A minibinder against a cyanobacterial calcium-binding protein

A tyrosine on a loop near the end of the target's chain marked the site, alongside a tryptophan, a hydrophobic patch and a stretch of acidic and amide side chains. The target was a calcium-binding protein from Cyanophyceae, possibly just one domain of it, and the binder had 68 residues. Every structure and outcome here came from computational prediction, and none was measured.

Target sequence: MPQLAQDDDREQRIAMQVFVDIYEEAEAGLSWYYYLQHRVQFPFKAHWIKNRHQASLTAGEVVEVIGLPHEEDCEREMLVNIRYREEELEDEFAVPLANIVPIEADAETQEAIADWHYWVDMGYGLGEAAV

Starting binder: SEEAERLRRENVYLMRLFGAAYASGDPALAEEFRSRLRELGIPVPPGMTLEELFAAANRELRERRAAQ

The predicted pose of the binder on its target:
């Protein structure tokens, strides 16, 4: 799957809505963290999918996304806490937001998550030199 | 490629600088943004808004990456 083509409208929206206070490279993760914390309505149901681009018909397990972990856990990528339930077993743990596809989440939540997916798909990263 | 990766980092830098300048209204940040465009060889005509300049810069960087 090729990388997503650049979406100029989305890039302008991200610049204006995510990077509102701080512009130093080391703080890009905080900008994204607070943007998502503000815009995403938890909880919501989602598919937990290994690869968003190749998993359309073999969608992963349905999970409940229940919140963001502590911000220091999101220094390298945005994570979310999920609740996974199978029969009588229930587990909660953090997974990359890149692997989460919302189901019936509200429009603001869908847009914010799509913004993050775009950032990941473009290879932009979080305040580290690409290496 | 190394050049494509550099252009991506430059694009991120411009997004962050534009966002800060736009949100704050700080003329120093706006001038820093314009100065960075000039360093990249992107025209900065008088009278263009920051939004228009960012859109032009985005197009230019996309074209440069596509040429890689």
């Amino acid at each position: 799957m090729p990388q997503l083509a650049q979406d100029d409208d989305r890039e302008q929206r991200i610049a204006m809505q995510v990077f509102v206070d701080i512009y130093e490279e080391a703080e890009a993760g905080l900008s994204w963290y607070y943007y998502l914390q503000h815009r995403v309505q938890f909880p919501f149901k989602a598919h937990w999918i290994k690869n968003r681009h190749q998993a359309s018909l073999t969608a992963g397990e349905v999970v409940e996304v229940i919140g963001l972990p502590h911000e220091e856990d999101c220094e390298r990528e945005m994570l979310v806490n999920i609740r996974y339930r199978e029969e009588e077993l229930e587990d909660e743990f953090a997974v990359p937001l890149a692997n989460i596809v919302p189901i019936e989440a509200d429009a603001e939540t869908q847009e914010a998550i799509a913004d993050w997916h775009y950032w990941v798909d473009m290879g932009y990263g979080l305040g580290e030199a690409a290496v | 490629s190394e050049e494509a990766e550099r252009l991506r980092r430059e694009n991120v830098y411009l997004m962050r600088l534009f966002g800060a300048a736009y949100a704050s209204g700080d003329p120093a940040l706006a001038e820093e943004f314009r100065s960075r465009l000039r360093e990249l060889g992107i025209p900065v005509p008088p009278g263009m808004t920051l939004e228009e300049l960012f859109a032009a810069a985005n197009r230019e960087l996309r074209e440069r990456r596509a040429a890689q």

That tyrosine was Tyr124. The binder's first helix lay across it and the target's Trp119, Ala15, Met16 and Phe19, while its third helix faced the target's Gln6, Asp8 and Gln12. Each round altered the incumbent, the best design so far. Throughout, replaced residues belong to the binder, and the residues they touch belong to the target.

Round 1 put leucine in place of Arg16, alanine in place of Tyr22 and asparagine in place of Arg62. Arg16 had lain against Phe19, Tyr23, Glu25 and Ala28, Tyr22 against Met16, and Arg62 had touched Gln6 and formed a salt bridge with Asp8. The combination appeared to impair predicted binding severely. No reliable pose emerged, perhaps because so many contacting side chains were shortened together.

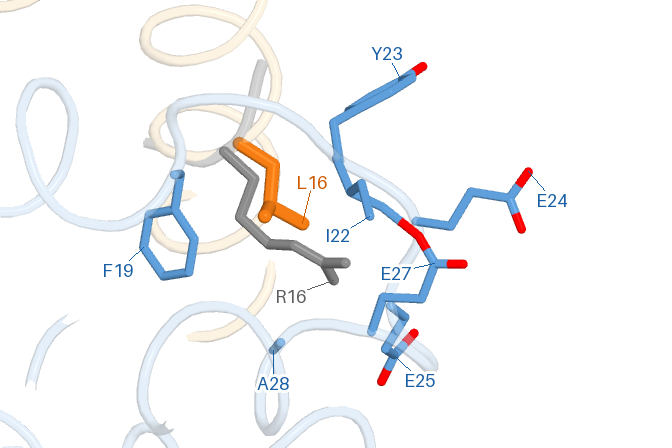
Leucine in place of Arg16, overlaid on the earlier pose near target Phe19, Glu25 and Ala28, with the old side chain gray, the new one orange and target residues blue. Here and below, any dashes link polar atoms that lie close in one sampled model; the description keeps to bonds found in a majority of the models.

Round 2 tried histidine in place of Asn11, a first-helix residue hydrogen-bonded to Glu11 and Tyr124. Checked in silico, it looked like an upgrade and became the incumbent. Histidine kept those bonds and also packed against Tyr124, suggesting that a polar ring suited this spot. Elsewhere, salt bridges formed from binder Arg59 to Asp8 and binder Arg62 to Glu11, while binder Arg62 and Arg65 lost contacts with Gln6.

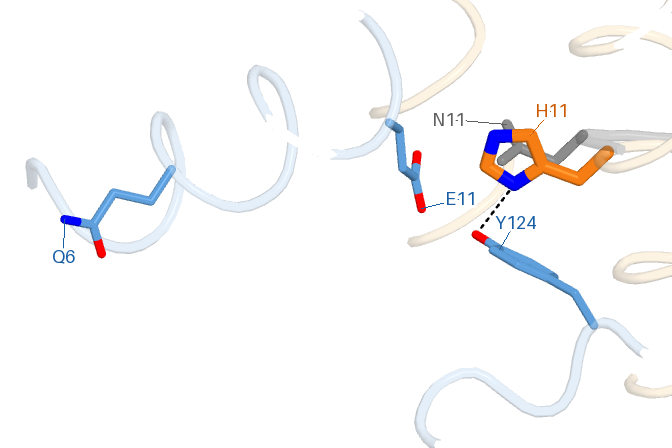
Histidine in place of Asn11, with target Gln6, Glu11 and Tyr124.

Round 3 put phenylalanine in place of Gly19, serine in place of Asn58 and glutamate in place of Arg62. Gly19 had grazed Ala15 and Phe19, Asn58 had brushed Asp8, Glu11 and Gln12, and Arg62 had paired with Asp8 and Glu11. The predicted consequence for complex formation was a large loss, with no dependable pose. Glutamate would probably repel those acids, and the ring may have lacked room.

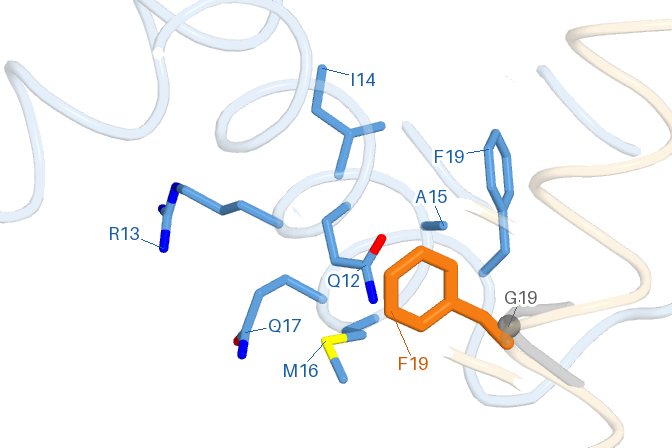
Phenylalanine in place of Gly19, overlaid on the earlier pose near target Ala15, Met16 and Phe19.

Round 4 placed tyrosine at both Ala20, whose backbone bonded to that of Phe19, and Ala55, which scarcely reached Gln12. All told, the variant was predicted to bind far more weakly. Yet Tyr20 kept the backbone bond and packed against Phe19, Asp21 and Ile22, while Tyr55 met Asp8 and Gln12 and hydrogen-bonded to Asp9. These added contacts did not explain the loss.

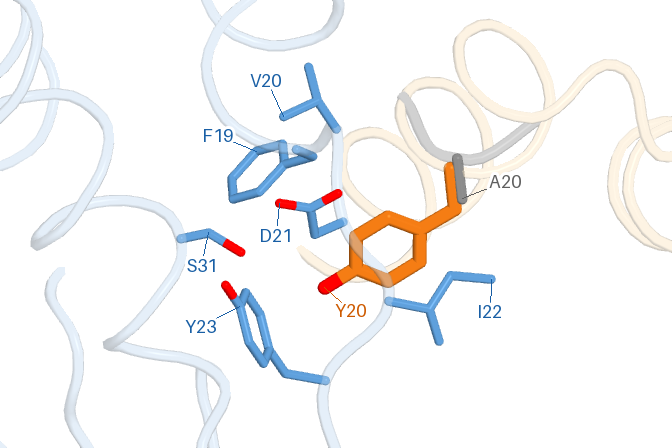
Tyrosine in place of Ala20, with target Phe19, Asp21 and Ile22.

Round 5 put phenylalanine in place of Arg16, aspartate in place of Glu51 and leucine in place of Ala55. Arg16 had rested on Phe19 and Ala28 and bonded to the Glu24 backbone, Glu51 had touched Met16, and Ala55 had skimmed Gln12. Modelled binding appeared to suffer greatly, and no pose was trustworthy. A rigid ring may have fitted poorly where a flexible chain had lain.

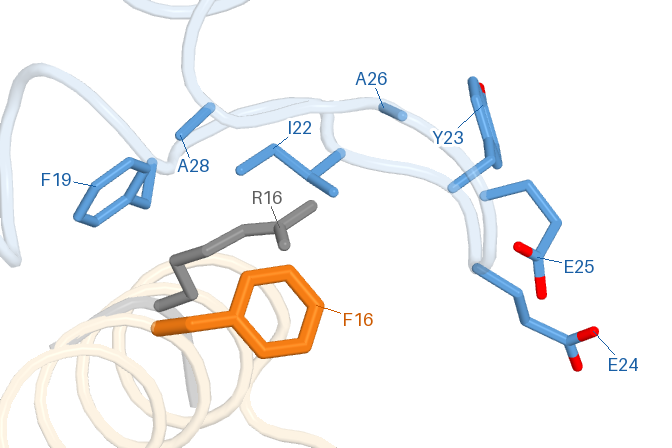
Phenylalanine in place of Arg16, with target Phe19, Glu24 and Ala28.

Round 6 introduced arginine in place of Leu17, lysine in place of Ala23 and proline in place of Glu32. Only Ala23 had a steady partner, Val20. In silico this looked like a major downgrade, without a credible pose. Proline could have disrupted the binder's second helix, and lysine brought charge to a hydrophobic contact.

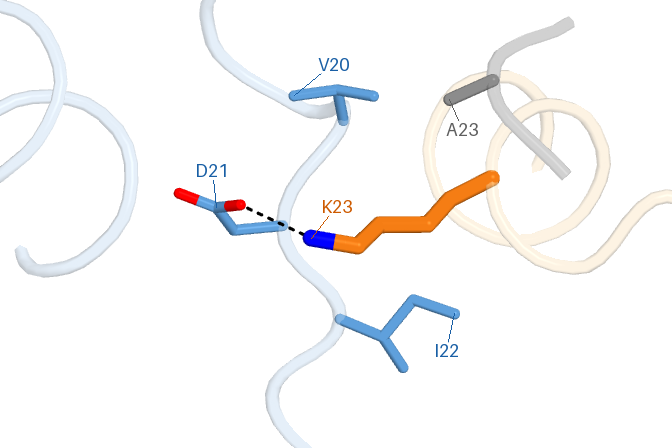
Lysine in place of Ala23, with target Val20, Asp21 and Ile22.

Round 7 tried phenylalanine in place of Ala23, again beside Val20, and lysine in place of Arg62, the partner of Asp8 and Glu11. The computed result was a large loss. Phe23 still met Val20, but Lys62 held no lasting contact, and binder Arg59 lost its bridge to Asp8. Positive charge alone may not have replaced arginine's broad hydrogen-bonding tip, though the phenylalanine could share the blame.

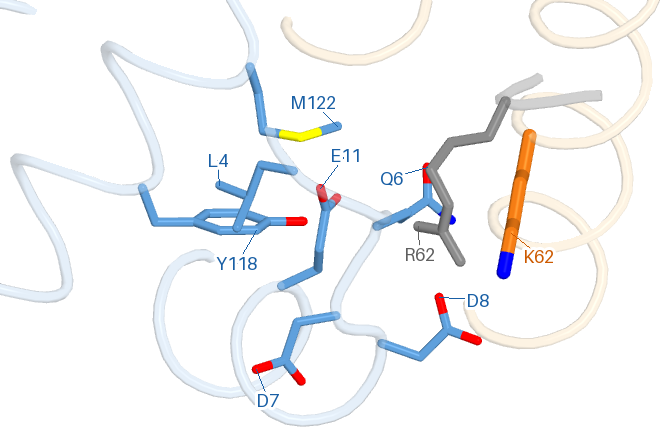
Lysine in place of Arg62, with target Gln6, Asp8 and Glu11.

Round 8 put arginine in place of Gly19, valine in place of Tyr22 and leucine in place of Glu51. The glycine had sat near Ala15 and Phe19, and the other two against Met16. Overall, the variant was predicted to bind much more weakly and could not be placed reliably. Crowding at the glycine's position or poorer coverage of the target's methionine were plausible causes.

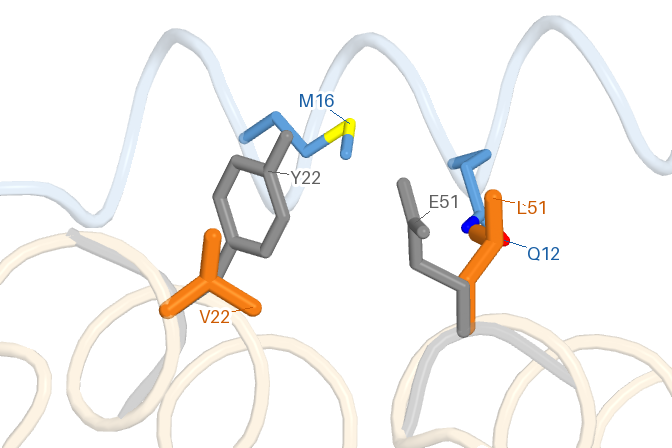
Leucine in place of Glu51 and valine in place of Tyr22, overlaid on the earlier pose near target Gln12 and Met16.

Round 9 brought leucine in place of Val12, tryptophan in place of Arg16 and asparagine in place of Arg59. These had respectively touched Trp119 and Tyr124, lain on Phe19 and Ala28, and paired with Asp8. The replacements appeared to damage predicted binding badly, leaving the pose uncertain. Extra bulk may have pushed the first helix off the target's aromatic rings.

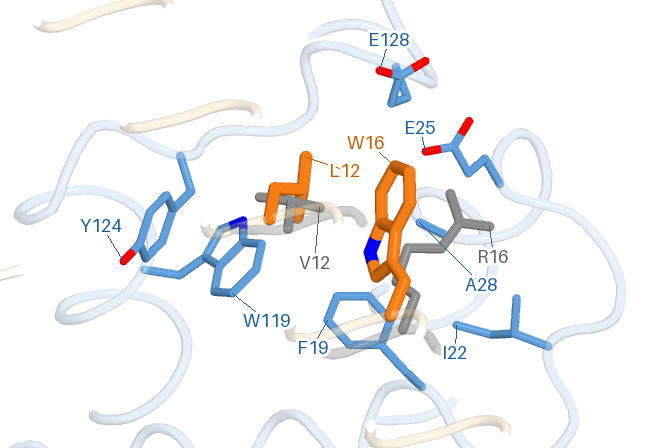
Tryptophan in place of Arg16 and leucine in place of Val12, with target Phe19, Trp119 and Tyr124.

Round 10 put alanine in place of Phe18, proline in place of Glu51 and serine in place of Arg65. Phe18 had covered Ala15 and Met16, Glu51 had met Met16, and Arg65 had packed against and bonded to Tyr124. The computational check showed a steep downgrade and no settled pose. Losing the ring's hydrophobic surface and the arginine's reach probably contributed.

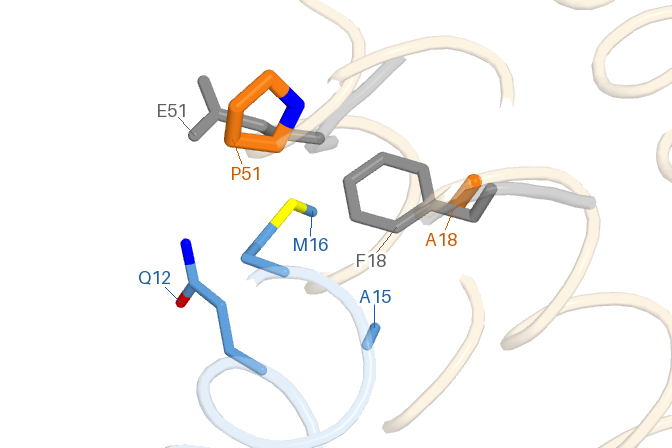
Proline in place of Glu51 and alanine in place of Phe18, with target Gln12, Ala15 and Met16.

Round 11 tried glutamate in place of Phe18, arginine in place of Ala23 and threonine in place of Asn58. The first two had covered Ala15, Met16 and Val20, while Asn58 had lightly touched Asp8, Glu11 and Gln12. The predicted effect on the complex was a heavy loss, with no convincing pose. Charged groups against that hydrophobic patch would likely be costly to strip of water.

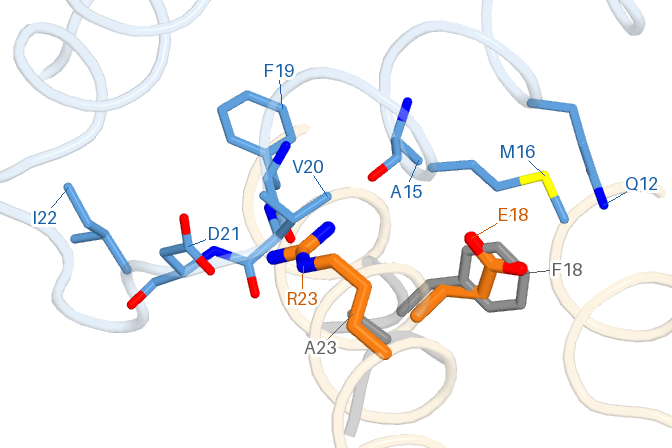
Arginine in place of Ala23 and glutamate in place of Phe18, overlaid on the earlier pose near target Ala15, Met16 and Val20.

Round 12 put lysine in place of Arg9, which had no steady partner, and glutamine in place of Asn58, at the fringe of Asp8, Glu11 and Gln12. Altogether, the variant was predicted to bind more strongly, and it became the incumbent. Lys9 touched Glu128, while Gln58 packed against Asp8 and hydrogen-bonded to Gln6, Glu11 and the Asp8 backbone. Binder Arg62 and Arg65 regained Gln6, although the Arg59 bridge, Arg62's bridge to Glu11 and binder Phe54's contact with Ala15 disappeared. Glutamine's extra reach plausibly helped, but neither replacement was tested alone.

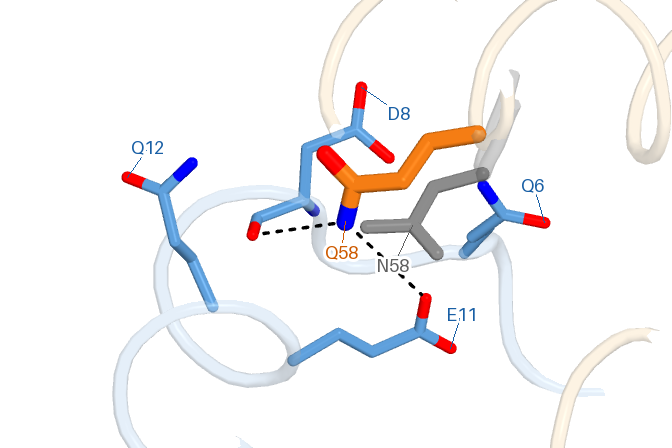
Glutamine in place of Asn58, with target Gln6, Asp8, Glu11 and Gln12.

Round 13 introduced alanine in place of Val12, glutamate in place of Tyr13 and phenylalanine in place of Leu61. Only Val12 had steady contacts, with Trp119 and Tyr124. The set appeared to improve predicted binding and was carried forward. Ala12 kept those partners, Glu13 found none, and Phe61 just grazed Gln6. Binder His11 again engaged Tyr124 and binder Arg62 gained a backbone bond to Gln6, while Gln58 released Asp8 and Arg65 released Gln6. The smaller alanine may have let the helix settle closer, though its share of the gain was unknown.

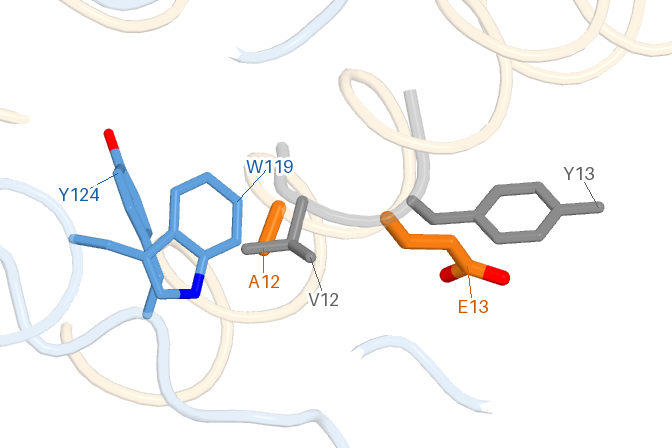
Alanine in place of Val12 and glutamate in place of Tyr13, with target Trp119 and Tyr124.

Round 14 put isoleucine in place of Arg16, phenylalanine in place of Ala23 and methionine in place of Phe54. The originals had rested, in turn, on Phe19 and Ala28, on Val20, and on Gln12. In silico it looked like a severe downgrade, with no reliable pose. Isoleucine's branching or the added bulk beside Val20 may have unseated the first helix.

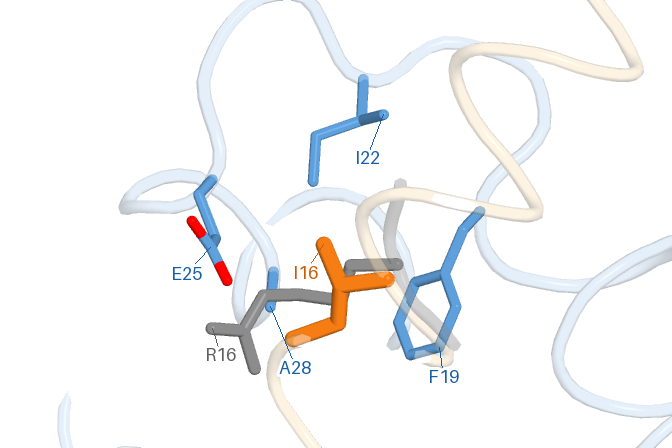
Isoleucine in place of Arg16, with target Phe19, Ile22 and Ala28.

Round 15 tried methionine in place of Arg16, glutamine in place of Arg36 and asparagine in place of Gly41. Only Arg16 had held the target, at Phe19 and Ala28. The prediction showed essentially no difference, so the incumbent stayed. Methionine preserved that packing and the other two made no steady contact, suggesting that a long, unbranched chain mattered more here than charge.

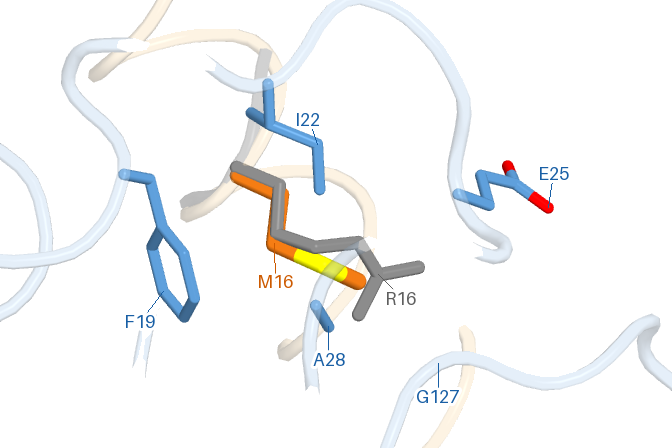
Methionine in place of Arg16, with target Phe19, Glu25 and Ala28.

Round 16 tested glycine in place of Ala23, the neighbour of Val20. All told, the variant was predicted to bind about the same and was not kept. The Val20 contact vanished, while binder Arg16 gained a bond to the Glu24 backbone. Either the methyl group contributed little or the new bond compensated.

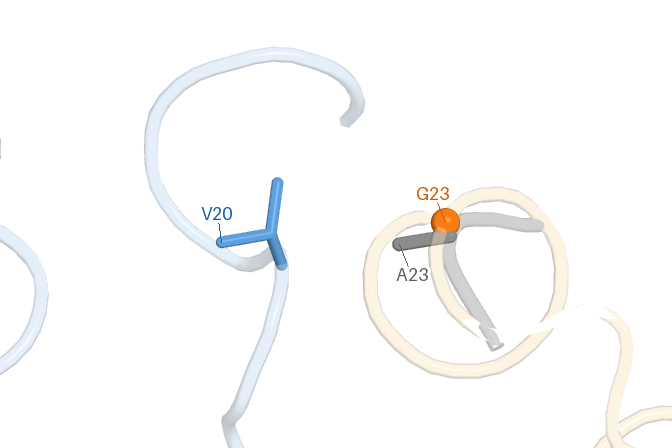
Glycine in place of Ala23, with target Val20.

Round 17 tested glutamine in place of Arg36, a second-helix residue without a steady partner. It appeared to have no real effect on predicted binding, and the incumbent remained. Glutamine also made no contact, as expected away from the interface.

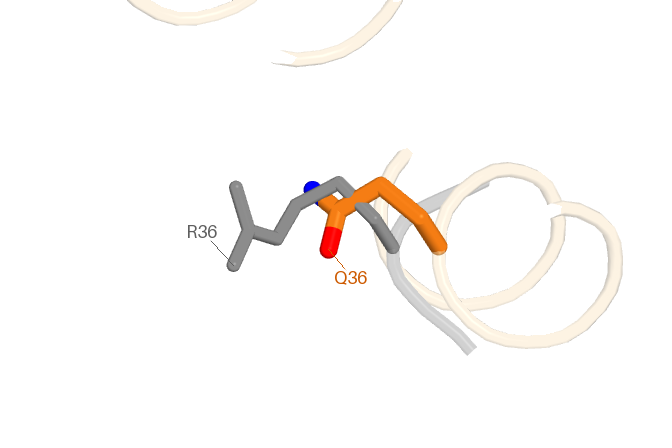
Glutamine in place of Arg36, with no target residue close enough to draw.

Round 18 put tyrosine in place of Phe54, glutamate in place of Arg62 and isoleucine in place of Arg65. Phe54 had packed against Gln12, Arg62 had held Gln6 and Asp8, and Arg65 had bonded to Tyr124. Checked computationally, it looked like a large downgrade, with no dependable pose. Glutamate probably repelled Asp8, and isoleucine's side chain could not hydrogen-bond.

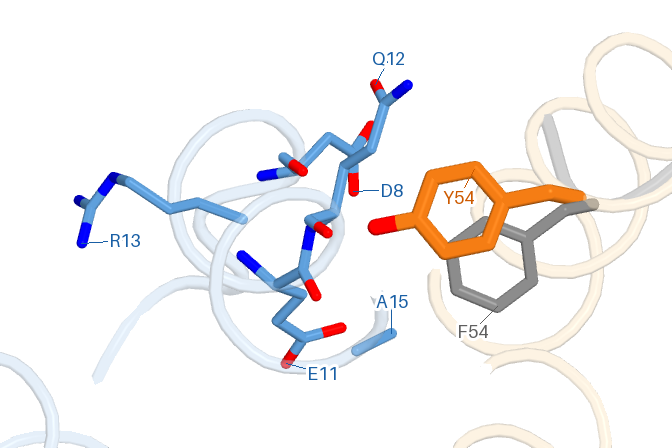
Tyrosine in place of Phe54, overlaid on the earlier pose near target Glu11, Gln12 and Ala15.

The best design was the round 13 incumbent, carrying Lys9, His11, Ala12, Glu13, Gln58 and Phe61. It was predicted to bind far better than the start, with a confidently modelled interface.

Final binder: SEEAERLRKEHAELMRLFGAAYASGDPALAEEFRSRLRELGIPVPPGMTLEELFAAAQREFRERRAAQ

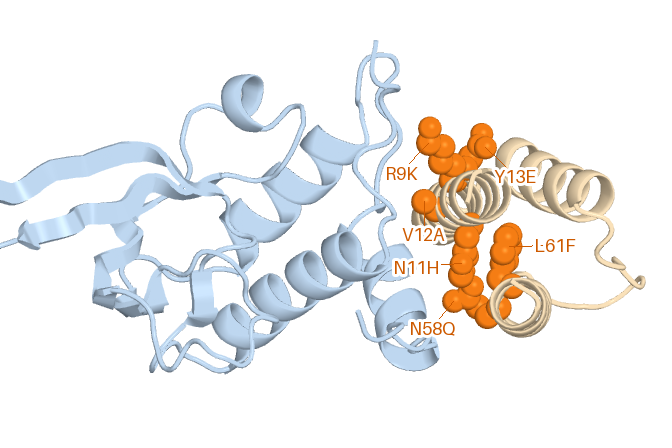
The whole final complex, with the target pale blue, the binder pale orange and side chains differing from the start as orange spheres.

The predictions favored a first helix fitted closely to the target's aromatic rings. Binder His11 offered a polar ring to Tyr124 and Glu11, the only gain traced to a single replacement. Around it, binder Arg8 lay on Tyr124, and a small Ala12 and hydrophobic Met15 met Trp119 and Tyr124. Binder position 16 suited unbranched arginine or methionine over Phe19 and Ala28. The favored designs kept aromatic Phe18 and Tyr22 against the target's Met16, and small residues at binder positions 19, 20 and 23.

On the third helix, the predictions favored Phe54 against the target's Gln12 and long hydrogen-bonding side chains: Gln58 for Gln6 and Glu11, Arg62 for Gln6 and Asp8, and Arg65 for Tyr124. They disfavored bulk at the small positions, charge on the hydrophobic patch, proline within helices and any tested substitute for Arg62, although each of those warnings rested on replacements made in combination.